# Designing a minibinder for a bacterial porin family protein

The target is a porin family protein from bacteria.

Target sequence: MKKLLLGLAFASALTMTGYPVLAADLDPPDFEPIYDWSGAYIGIFGAAIAVDGHYDSTPLCVPGPCVVIDPDMSGIGYGFGLKAGLDYQWDSFVFGIVGDWTFADKIADNDDPVEATYLDMNHMATLRARAGIADGNTLLYVTGGLAAAEMEFGGLVGAPPGEDVSDKEWVYGWTVGGGIEHAFTNYLTASLEYLYVDLEDTDYTLINSLGEGGTVDMMYNDMHMVRAGLAFHFSL

Starting binder sequence: DELEEALRILQQAYSFIKKAFEDFLKKVEEKEKSGKKMSKREIRHPPITPAGFEAVLFALEIMIELARRQLEQQ

Here is the predicted structure of the unmutated complex.
Amino acid sequence: MKKLLLGLAFASALTMTGYPVLAADLDPPDFEPIYDWSGAYIGIFGAAIAVDGHYDSTPLCVPGPCVVIDPDMSGIGYGFGLKAGLDYQWDSFVFGIVGDWTFADKIADNDDPVEATYLDMNHMATLRARAGIADGNTLLYVTGGLAAAEMEFGGLVGAPPGEDVSDKEWVYGWTVGGGIEHAFTNYLTASLEYLYVDLEDTDYTLINSLGEGGTVDMMYNDMHMVRAGLAFHFSL
Amino acid sequence: DELEEALRILQQAYSFIKKAFEDFLKKVEEKEKSGKKMSKREIRHPPITPAGFEAVLFALEIMIELARRQLEQQ
């Protein structure tokens, strides 16, 4: 009994130790390490941006009666940008930080024939944390942090036909979202990410060359972003 | 190997986006030659799209250089 049990334990230990070593020598691709998300990355992305907002303005209705026909603004814009980040993987869990910068243009307008207002997101920057679960080459994550955007509001100001005037401000807020990222090589990933963005209300001053106009108070009710990205990952 | 393939993919992405940027600039040039006036907004605030193309191409250049340096270390 003792000699048989020792023989089985010894054979089991040799089999476990010897078998993995031999298998590694036969076909390295079959025994390559599990993908490791730890490291740094730099990437690019394209984005679709949907916004729904509302503004209050009395002076923009010159010369007609001050009737607010439809002060709501909505639309879909497009942008693209770059990102960089750092990740650390512990077991199946991935934690990281990421910064990004988006370039875009007009994202909303108002079809009011008198005011003809428009909203541009010229730039957007985020600084976020992310946390997720990796299953080999696939990372499913949530993310959140700070958001800042250079928003530009403009429209026709003054007596018809009106003077096109705009103003721009950096507006701050927060963002939350999530995404999926897949490594299709050991160095390249593709991602699909959704962000909800909440920007604080801000004021714009629209005054034409004749001194007509006034202050507009813009409220950003909802902002949504969907991003598709490509990133290069490297170790530090 | 995979790093060489990654470099190839990055170079293809760079070429694709560079061509898209050149086509965009060609359309802007054609608009100017057609005699269409730029709006007052366009004069005060040129489109961000050229800056966006430049930023993406710059990021790709960095990724390509990083891949090349890592390949040379192997």

Every structure and every change in binding described here comes from computation, and none has been checked by experiment.

## Ala6Asn

Introduce Ala6Asn and you get a large predicted decline in binding. Ala6, in the binder's first helix, rests against target Leu188. Asn keeps that contact, reaches target Tyr187 and hydrogen-bonds to Thr185, but binder Leu3 loses target Phe232. The new bond probably cannot pay for crowding a polar group into a hydrophobic spot. The starting design remains the reference.

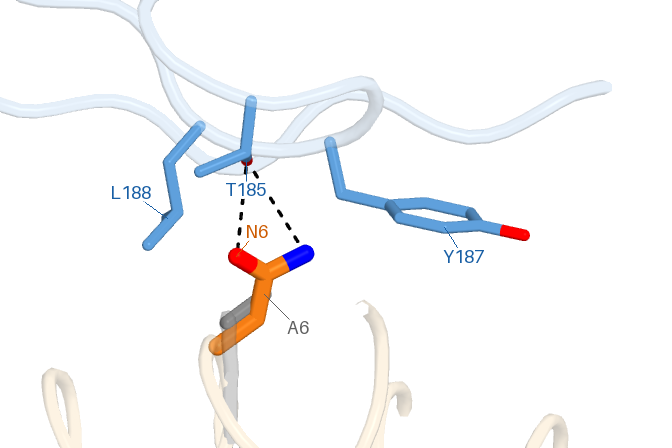
Ala6Asn beside target Thr185, Tyr187 and Leu188, with the old side chain gray, the new one orange and target residues blue. Here and below, any dashes link polar atoms that lie close in one sampled model; the discussion ignores those that don't recur across predictions.

## Glu2His + Leu10Tyr

Here's the deal with Glu2His + Leu10Tyr: it is predicted to bind far worse. In the reference's first helix, Glu2 hydrogen-bonds to target Asn186, including its backbone, while Leu10 lies against target Leu188 and Phe232. The mutant cannot be placed reliably, so its contacts are unknown and neither mutation can be singled out.

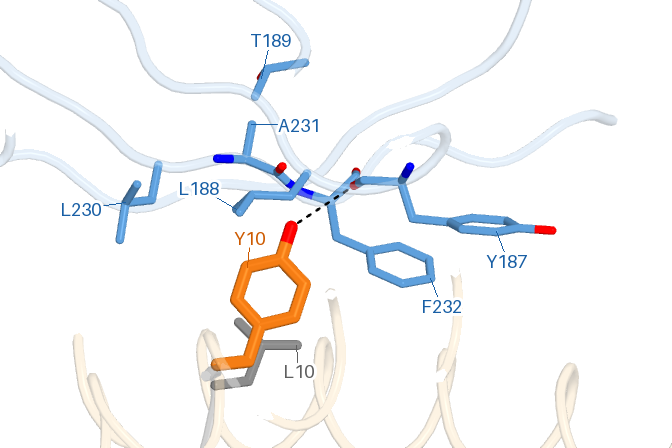
Leu10Tyr near target Leu188, Leu230 and Phe232.

## Ile9Ser + Leu10Lys

The predicted outcome of Ile9Ser + Leu10Lys is a large loss of binding. Both original side chains touch target Leu188, and the mutant has no dependable binding position. Swapping two hydrophobic groups for a hydroxyl and a charge plausibly leaves that patch poorly covered.

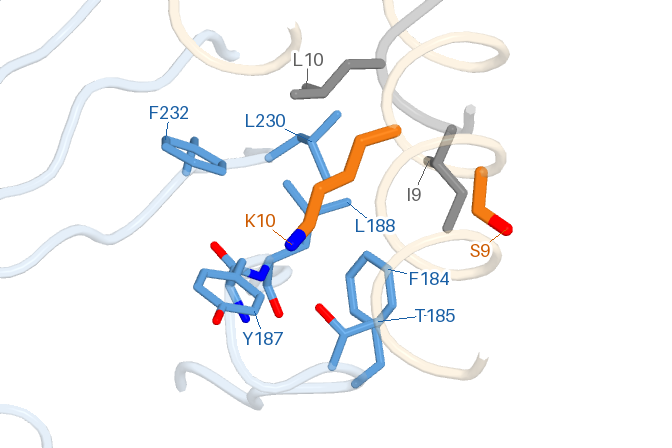
Ile9Ser and Leu10Lys overlaid on the reference pose, near target Leu188 and Phe232.

## His45Asn + Phe53Tyr

Introduce His45Asn + Phe53Tyr and predicted binding declines. Both sit in the binder's second helix. His45 hydrogen-bonds to target Glu152, whereas Asn here only grazes target Asp105 and Lys106. Phe53 touches target Phe80, but Tyr finds no lasting partner. Binder Arg41 and Arg44 also lose their original salt bridges, though Arg44 gains one with target Asp120. Either mutation could be responsible.

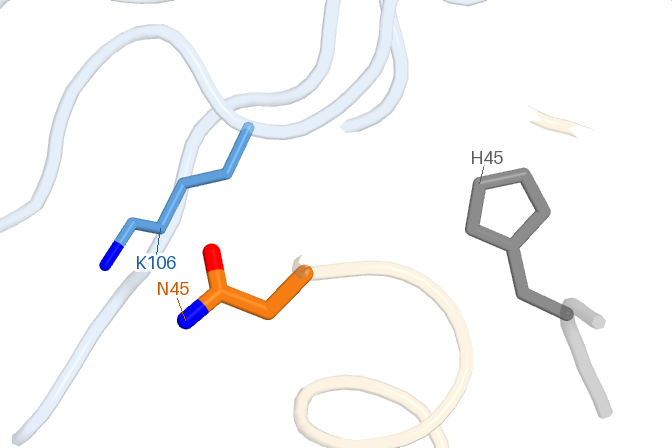
His45Asn near target Lys106, with the old binder overlaid on the new pose.

## Glu2Ser + Leu60Phe

The Glu2Ser + Leu60Phe mutant is expected to bind far worse. Ser2 still hydrogen-bonds to target Asn186, but loses the backbone bond and the contact with target Tyr187. In the second helix, Phe60 keeps leucine's contact with target Ile44 and adds Leu230, while binder Ala51 and Val56 each lose a contact. The shorter residue, the bulkier one or both may spoil the fit.

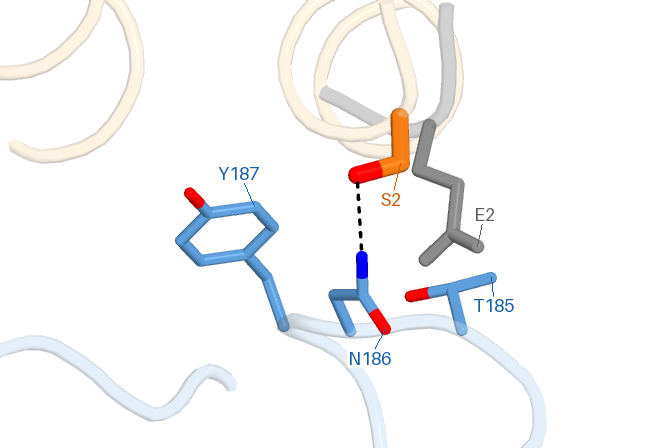
Glu2Ser beside target Thr185, Asn186 and Tyr187.

## His45Arg + Ala51Leu

The outcome of His45Arg + Ala51Leu is a computed loss of binding. Arg45 replaces histidine's hydrogen bond with salt bridges to target Asp120 and Glu152, and Leu51 touches target Phe103 just as Ala does. These contacts look attractive and do not explain the loss.

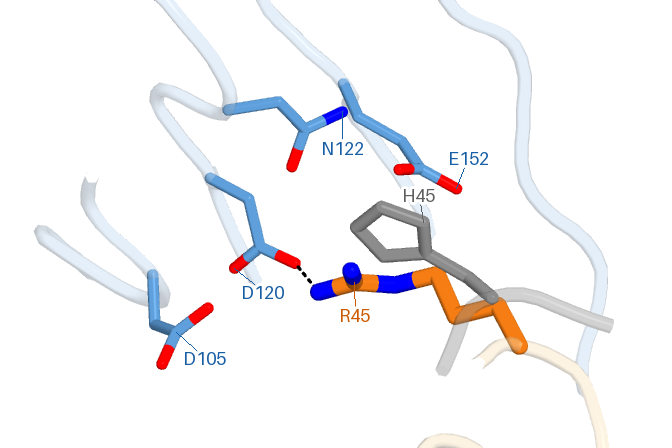
His45Arg among target Asp105, Asp120, Asn122 and Glu152.

## Glu2Ala

Introduce Glu2Ala and you get a steep drop in predicted binding. Ala still touches target Asn186, but both the hydrogen bonding and the contact with target Tyr187 disappear. With only one residue changed, this suggests that glutamate's reach and its hydrogen-bond-accepting carboxylate help anchor the first helix.

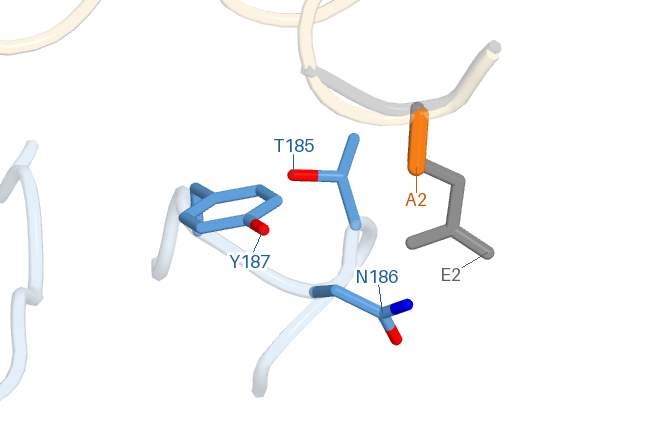
Glu2Ala beside target Thr185, Asn186 and Tyr187.

## Ala6Trp + Leu10His

Here's the deal with Ala6Trp + Leu10His: modelled binding is much worse. Ala6 and Leu10 sit one turn apart and share target Leu188. No trustworthy complex emerges for the mutant. Trp may be too large for alanine's space, and His too polar for leucine's, but the effects cannot be separated.

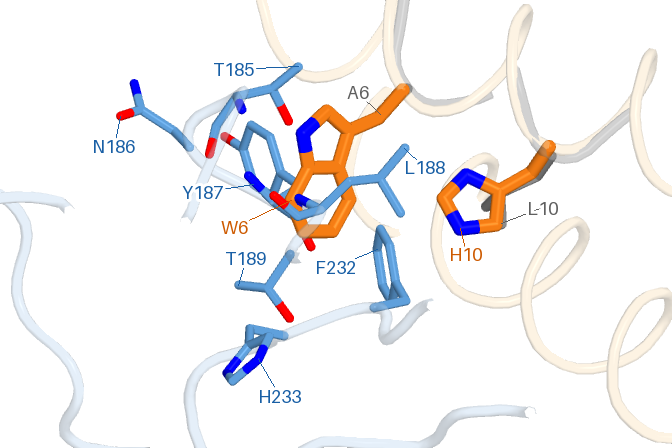
Ala6Trp and Leu10His overlaid on the reference pose, near target Tyr187, Leu188 and Phe232.

## Glu2Leu + Met63Leu

The predicted outcome of Glu2Leu + Met63Leu is a large loss, with the binder's placement uncertain. Leucine's side chain cannot reproduce Glu2's hydrogen bonds to target Asn186. Met63, in the second helix, lies across target Ile42, Gly43 and Phe232, where a branched residue might fit differently. Since removing Glu2 is already costly, this says little about position 63.

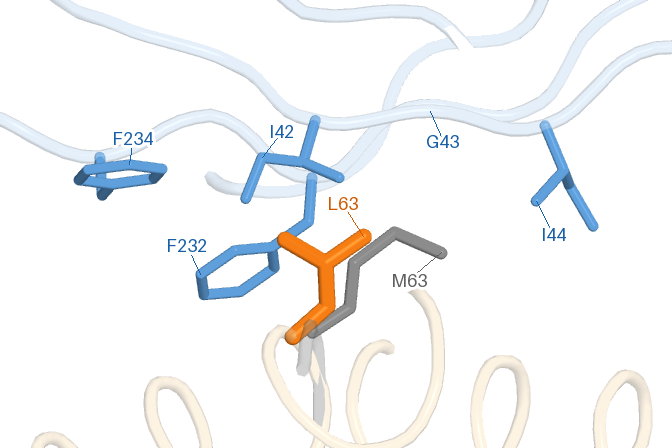
Met63Leu overlaid on the reference pose, near target Ile42, Gly43 and Phe232.

## Leu3Pro + Ala6Lys

Introduce Leu3Pro + Ala6Lys and predicted binding falls sharply. In the reference's first helix, Leu3 meets target Tyr187 and Phe232, and Ala6 meets target Leu188. The mutant settles into no convincing position. Pro could alter the start of the helix, while Lys brings length and charge to a hydrophobic patch.

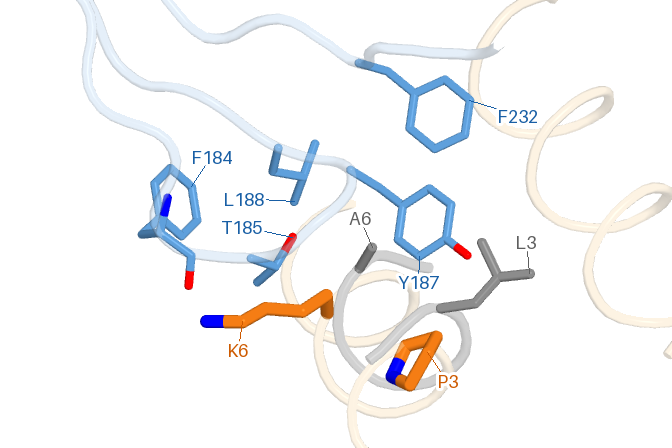
Leu3Pro and Ala6Lys overlaid on the reference pose, near target Tyr187, Leu188 and Phe232.

## Leu10Trp

The Leu10Trp mutant is predicted to bind far worse, and it cannot be positioned with confidence. Trp is largely hydrophobic, so polarity alone is unlikely to explain the trouble at this position. The space beside target Leu188 and Phe232 seems to demand something close to leucine's size and shape.

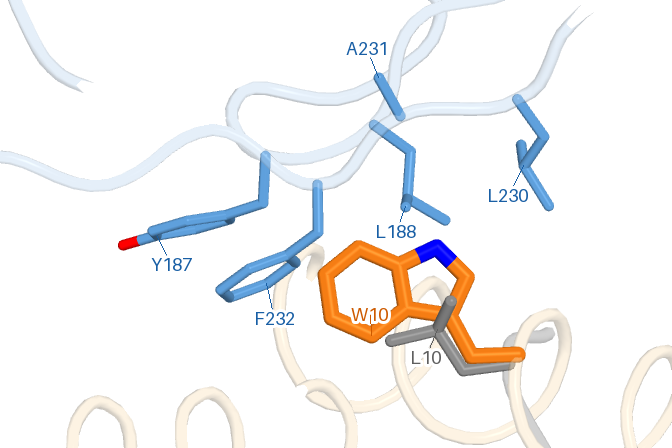
Leu10Trp overlaid on the reference pose, near target Leu188, Leu230 and Phe232.

## Arg41Lys + Phe53Ser

The outcome of Arg41Lys + Phe53Ser is a predicted loss of binding. Arg41, in the second helix, touches target Tyr118 and forms a salt bridge with target Asp120. Lys does neither and sits near target Lys106, another positive charge. Ser53 gives up the contact with target Phe80, the binder shifts, and its Arg44 loses the bridge to target Asp164. Both mutations plausibly contribute.

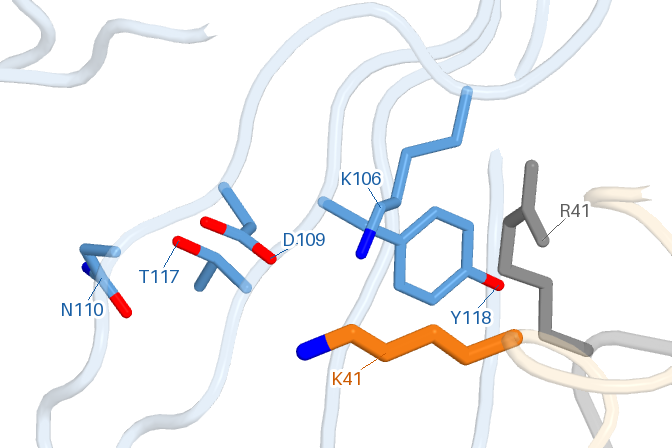
Arg41Lys near target Lys106 and Tyr118, with the old binder overlaid on the new pose.

## His45Asn + Thr49Met

Introduce His45Asn + Thr49Met and you get a predicted improvement in binding. Asn45 hydrogen-bonds to both target Asp120 and Glu152, where His reaches only Glu152. One turn along, Met49 gives up threonine's hydrogen bond to target Asp105 but stays against target Phe80, an aromatic surface that should suit its flexible, nonpolar chain. Binder Arg41 gains a salt bridge with target Asp105.

His45Asn also appears in the weaker mutant with Phe53Tyr, so its effect may depend on its partner, and neither mutation here earns the credit alone. Both are carried forward in the new reference.

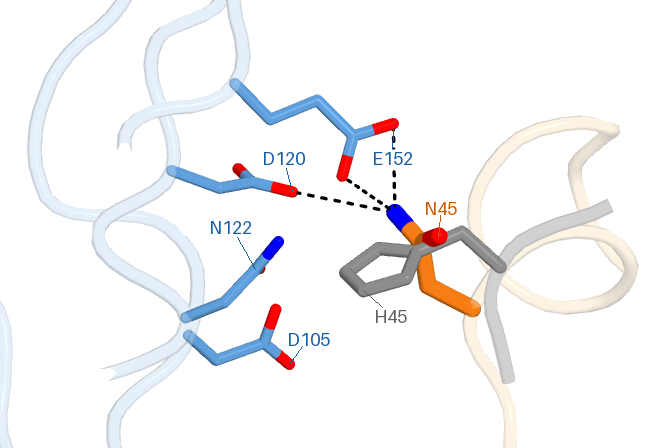
His45Asn among target Asp105, Asp120, Asn122 and Glu152.

## Leu10Ile + Val56Pro

Here's the deal with Leu10Ile + Val56Pro: it is expected to bind far worse than the new reference. Ile10 retains leucine's contacts with target Leu188 and Phe232. Val56, in the second helix, touches target Ile44, Phe80 and Gly81, but Pro keeps only Ile44. Binder Phe53 also loses target Phe80. The visible damage centers on the proline, though this pair cannot establish the cause.

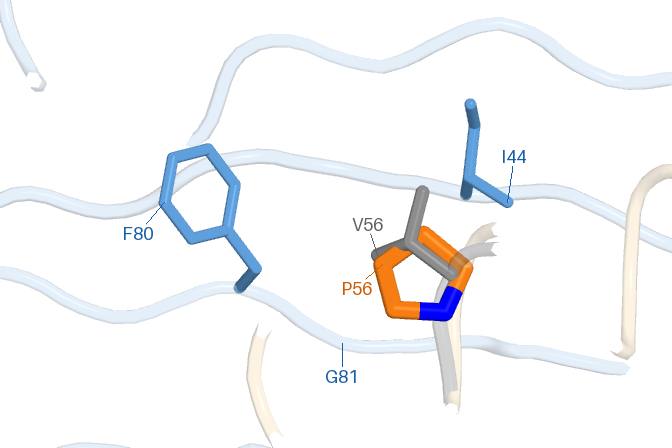
Val56Pro near target Ile44, Phe80 and Gly81, with the old binder overlaid on the new pose.

## Val56Pro

The outcome of Val56Pro alone is a predicted loss of binding. Again Pro keeps only target Ile44, and binder Met49 and Phe53 both lose target Phe80. Proline lacks the backbone NH that a helix uses for hydrogen bonding, so it probably distorts this stretch. The loss is smaller than with Leu10Ile included, suggesting that Ile10 has its own cost despite keeping the same partners.

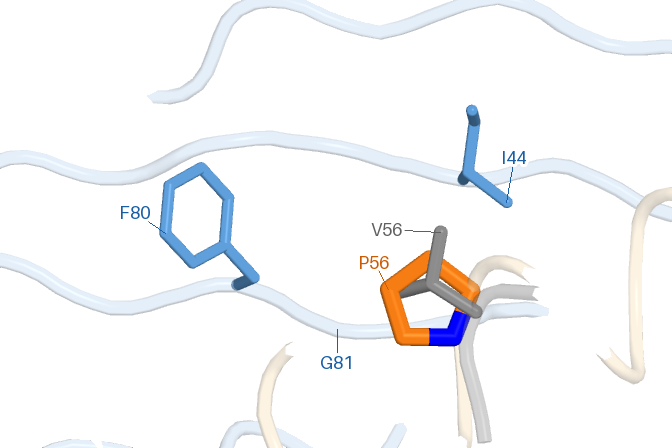
Val56Pro beside target Ile44, Phe80 and Gly81.

## Glu2Tyr

Introduce Glu2Tyr and predicted binding drops heavily, with no reliable placement on the target. The reference's Glu2 nestles against target Thr185, Asn186 and Tyr187. Tyr can form hydrogen bonds, but its bulky, neutral ring apparently cannot stand in for a flexible carboxylate at this loop.

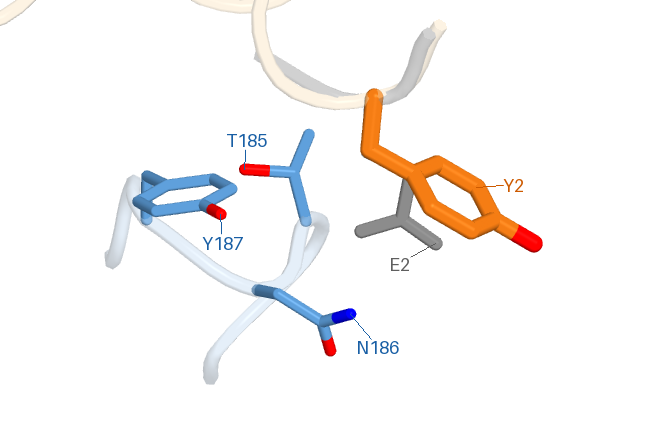
Glu2Tyr overlaid on the reference pose, near target Thr185, Asn186 and Tyr187.

## Pro46Ala

The Pro46Ala mutant is predicted to bind better. Neither residue makes a persistent contact with the target, but binder Lys40 gains a salt bridge with target Glu163. The benefit is probably indirect: Ala may let the second helix adopt a shape that presents its side chains better. This mutant becomes the reference.

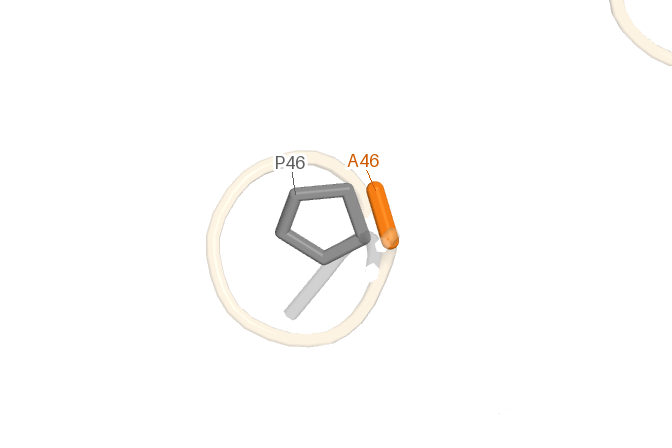
Pro46Ala, with no target residue close enough to be drawn.

## Arg44Val + Ala59Tyr

The predicted outcome of Arg44Val + Ala59Tyr is a large loss of binding. The reference's Arg44 forms salt bridges with target Glu152 and Asp164 and hydrogen bonds with target Tyr118 and Ser166. Val merely touches Glu152. Farther along the second helix, Ala59 meets target Leu82, while Tyr also spreads over target Ile42, Gly43, Ile44 and Lys83, bonding to the last one's backbone. Losing the arginine network may outweigh those additions, or the ring itself may crowd the interface. The reference stands.

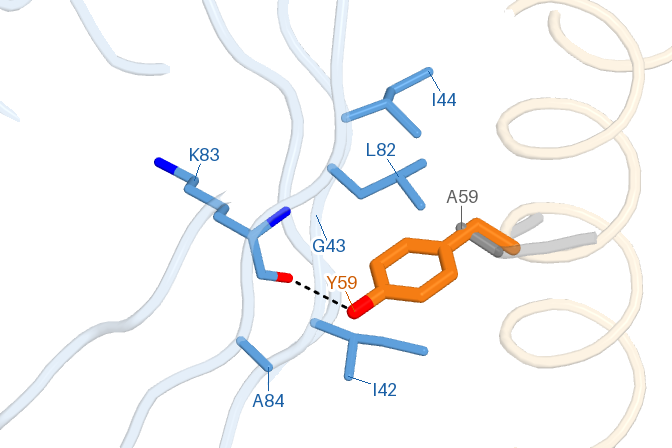
Ala59Tyr among target Ile42, Gly43, Ile44, Leu82 and Lys83.

## What this target wants from a binder

The best design overall carries His45Asn + Pro46Ala + Thr49Met. It is predicted to bind better than the starting design, with a confidently modelled interface.

Final binder sequence: DELEEALRILQQAYSFIKKAFEDFLKKVEEKEKSGKKMSKREIRNAPIMPAGFEAVLFALEIMIELARRQLEQQ

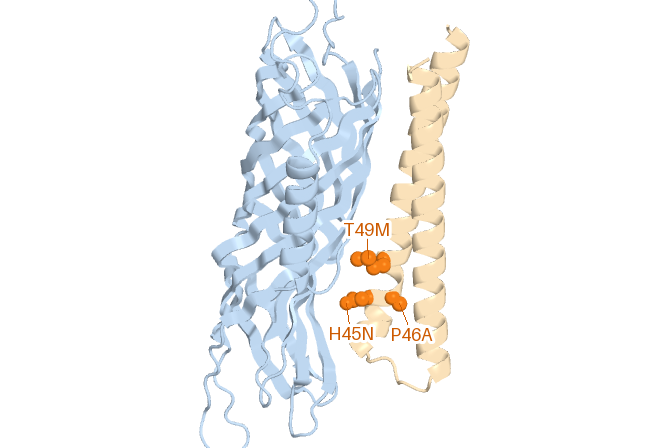
The final complex, with the target pale blue, the binder pale orange and the side chains that differ from the start as orange spheres.

On the first helix, the predictions favor Glu2 for hydrogen bonding to target Asn186, a small nonpolar Ala6, and Leu10 against target Leu188 and Phe232. Binder Leu3 and Ile9 complete this hydrophobic patch.

Early in the second helix, they favor positive side chains facing the target's acidic ones: binder Lys40 with Glu163, Arg41 with Asp120, and Arg44 with Glu152 and Asp164. Neutral Asn45, hydrogen-bonded to target Asp120, does well in combination with Met49, and Ala is preferred to Pro at position 46.

Farther along, the modelled interface is hydrophobic. Binder Met49, Phe53 and Val56 gather around target Phe80, while Ala59, Leu60, Met63 and Leu66 cover target Leu82, Ile44, Ile42 and Phe232. Most of these positions change only in pairs or not at all, so their individual preferences are less certain.

The predictions argue against replacing Glu2, putting Asn at position 6 or Trp at position 10, and placing proline at position 56. They also caution against trusting new contacts alone, since several mutants gain hydrogen bonds or salt bridges and are still expected to bind worse.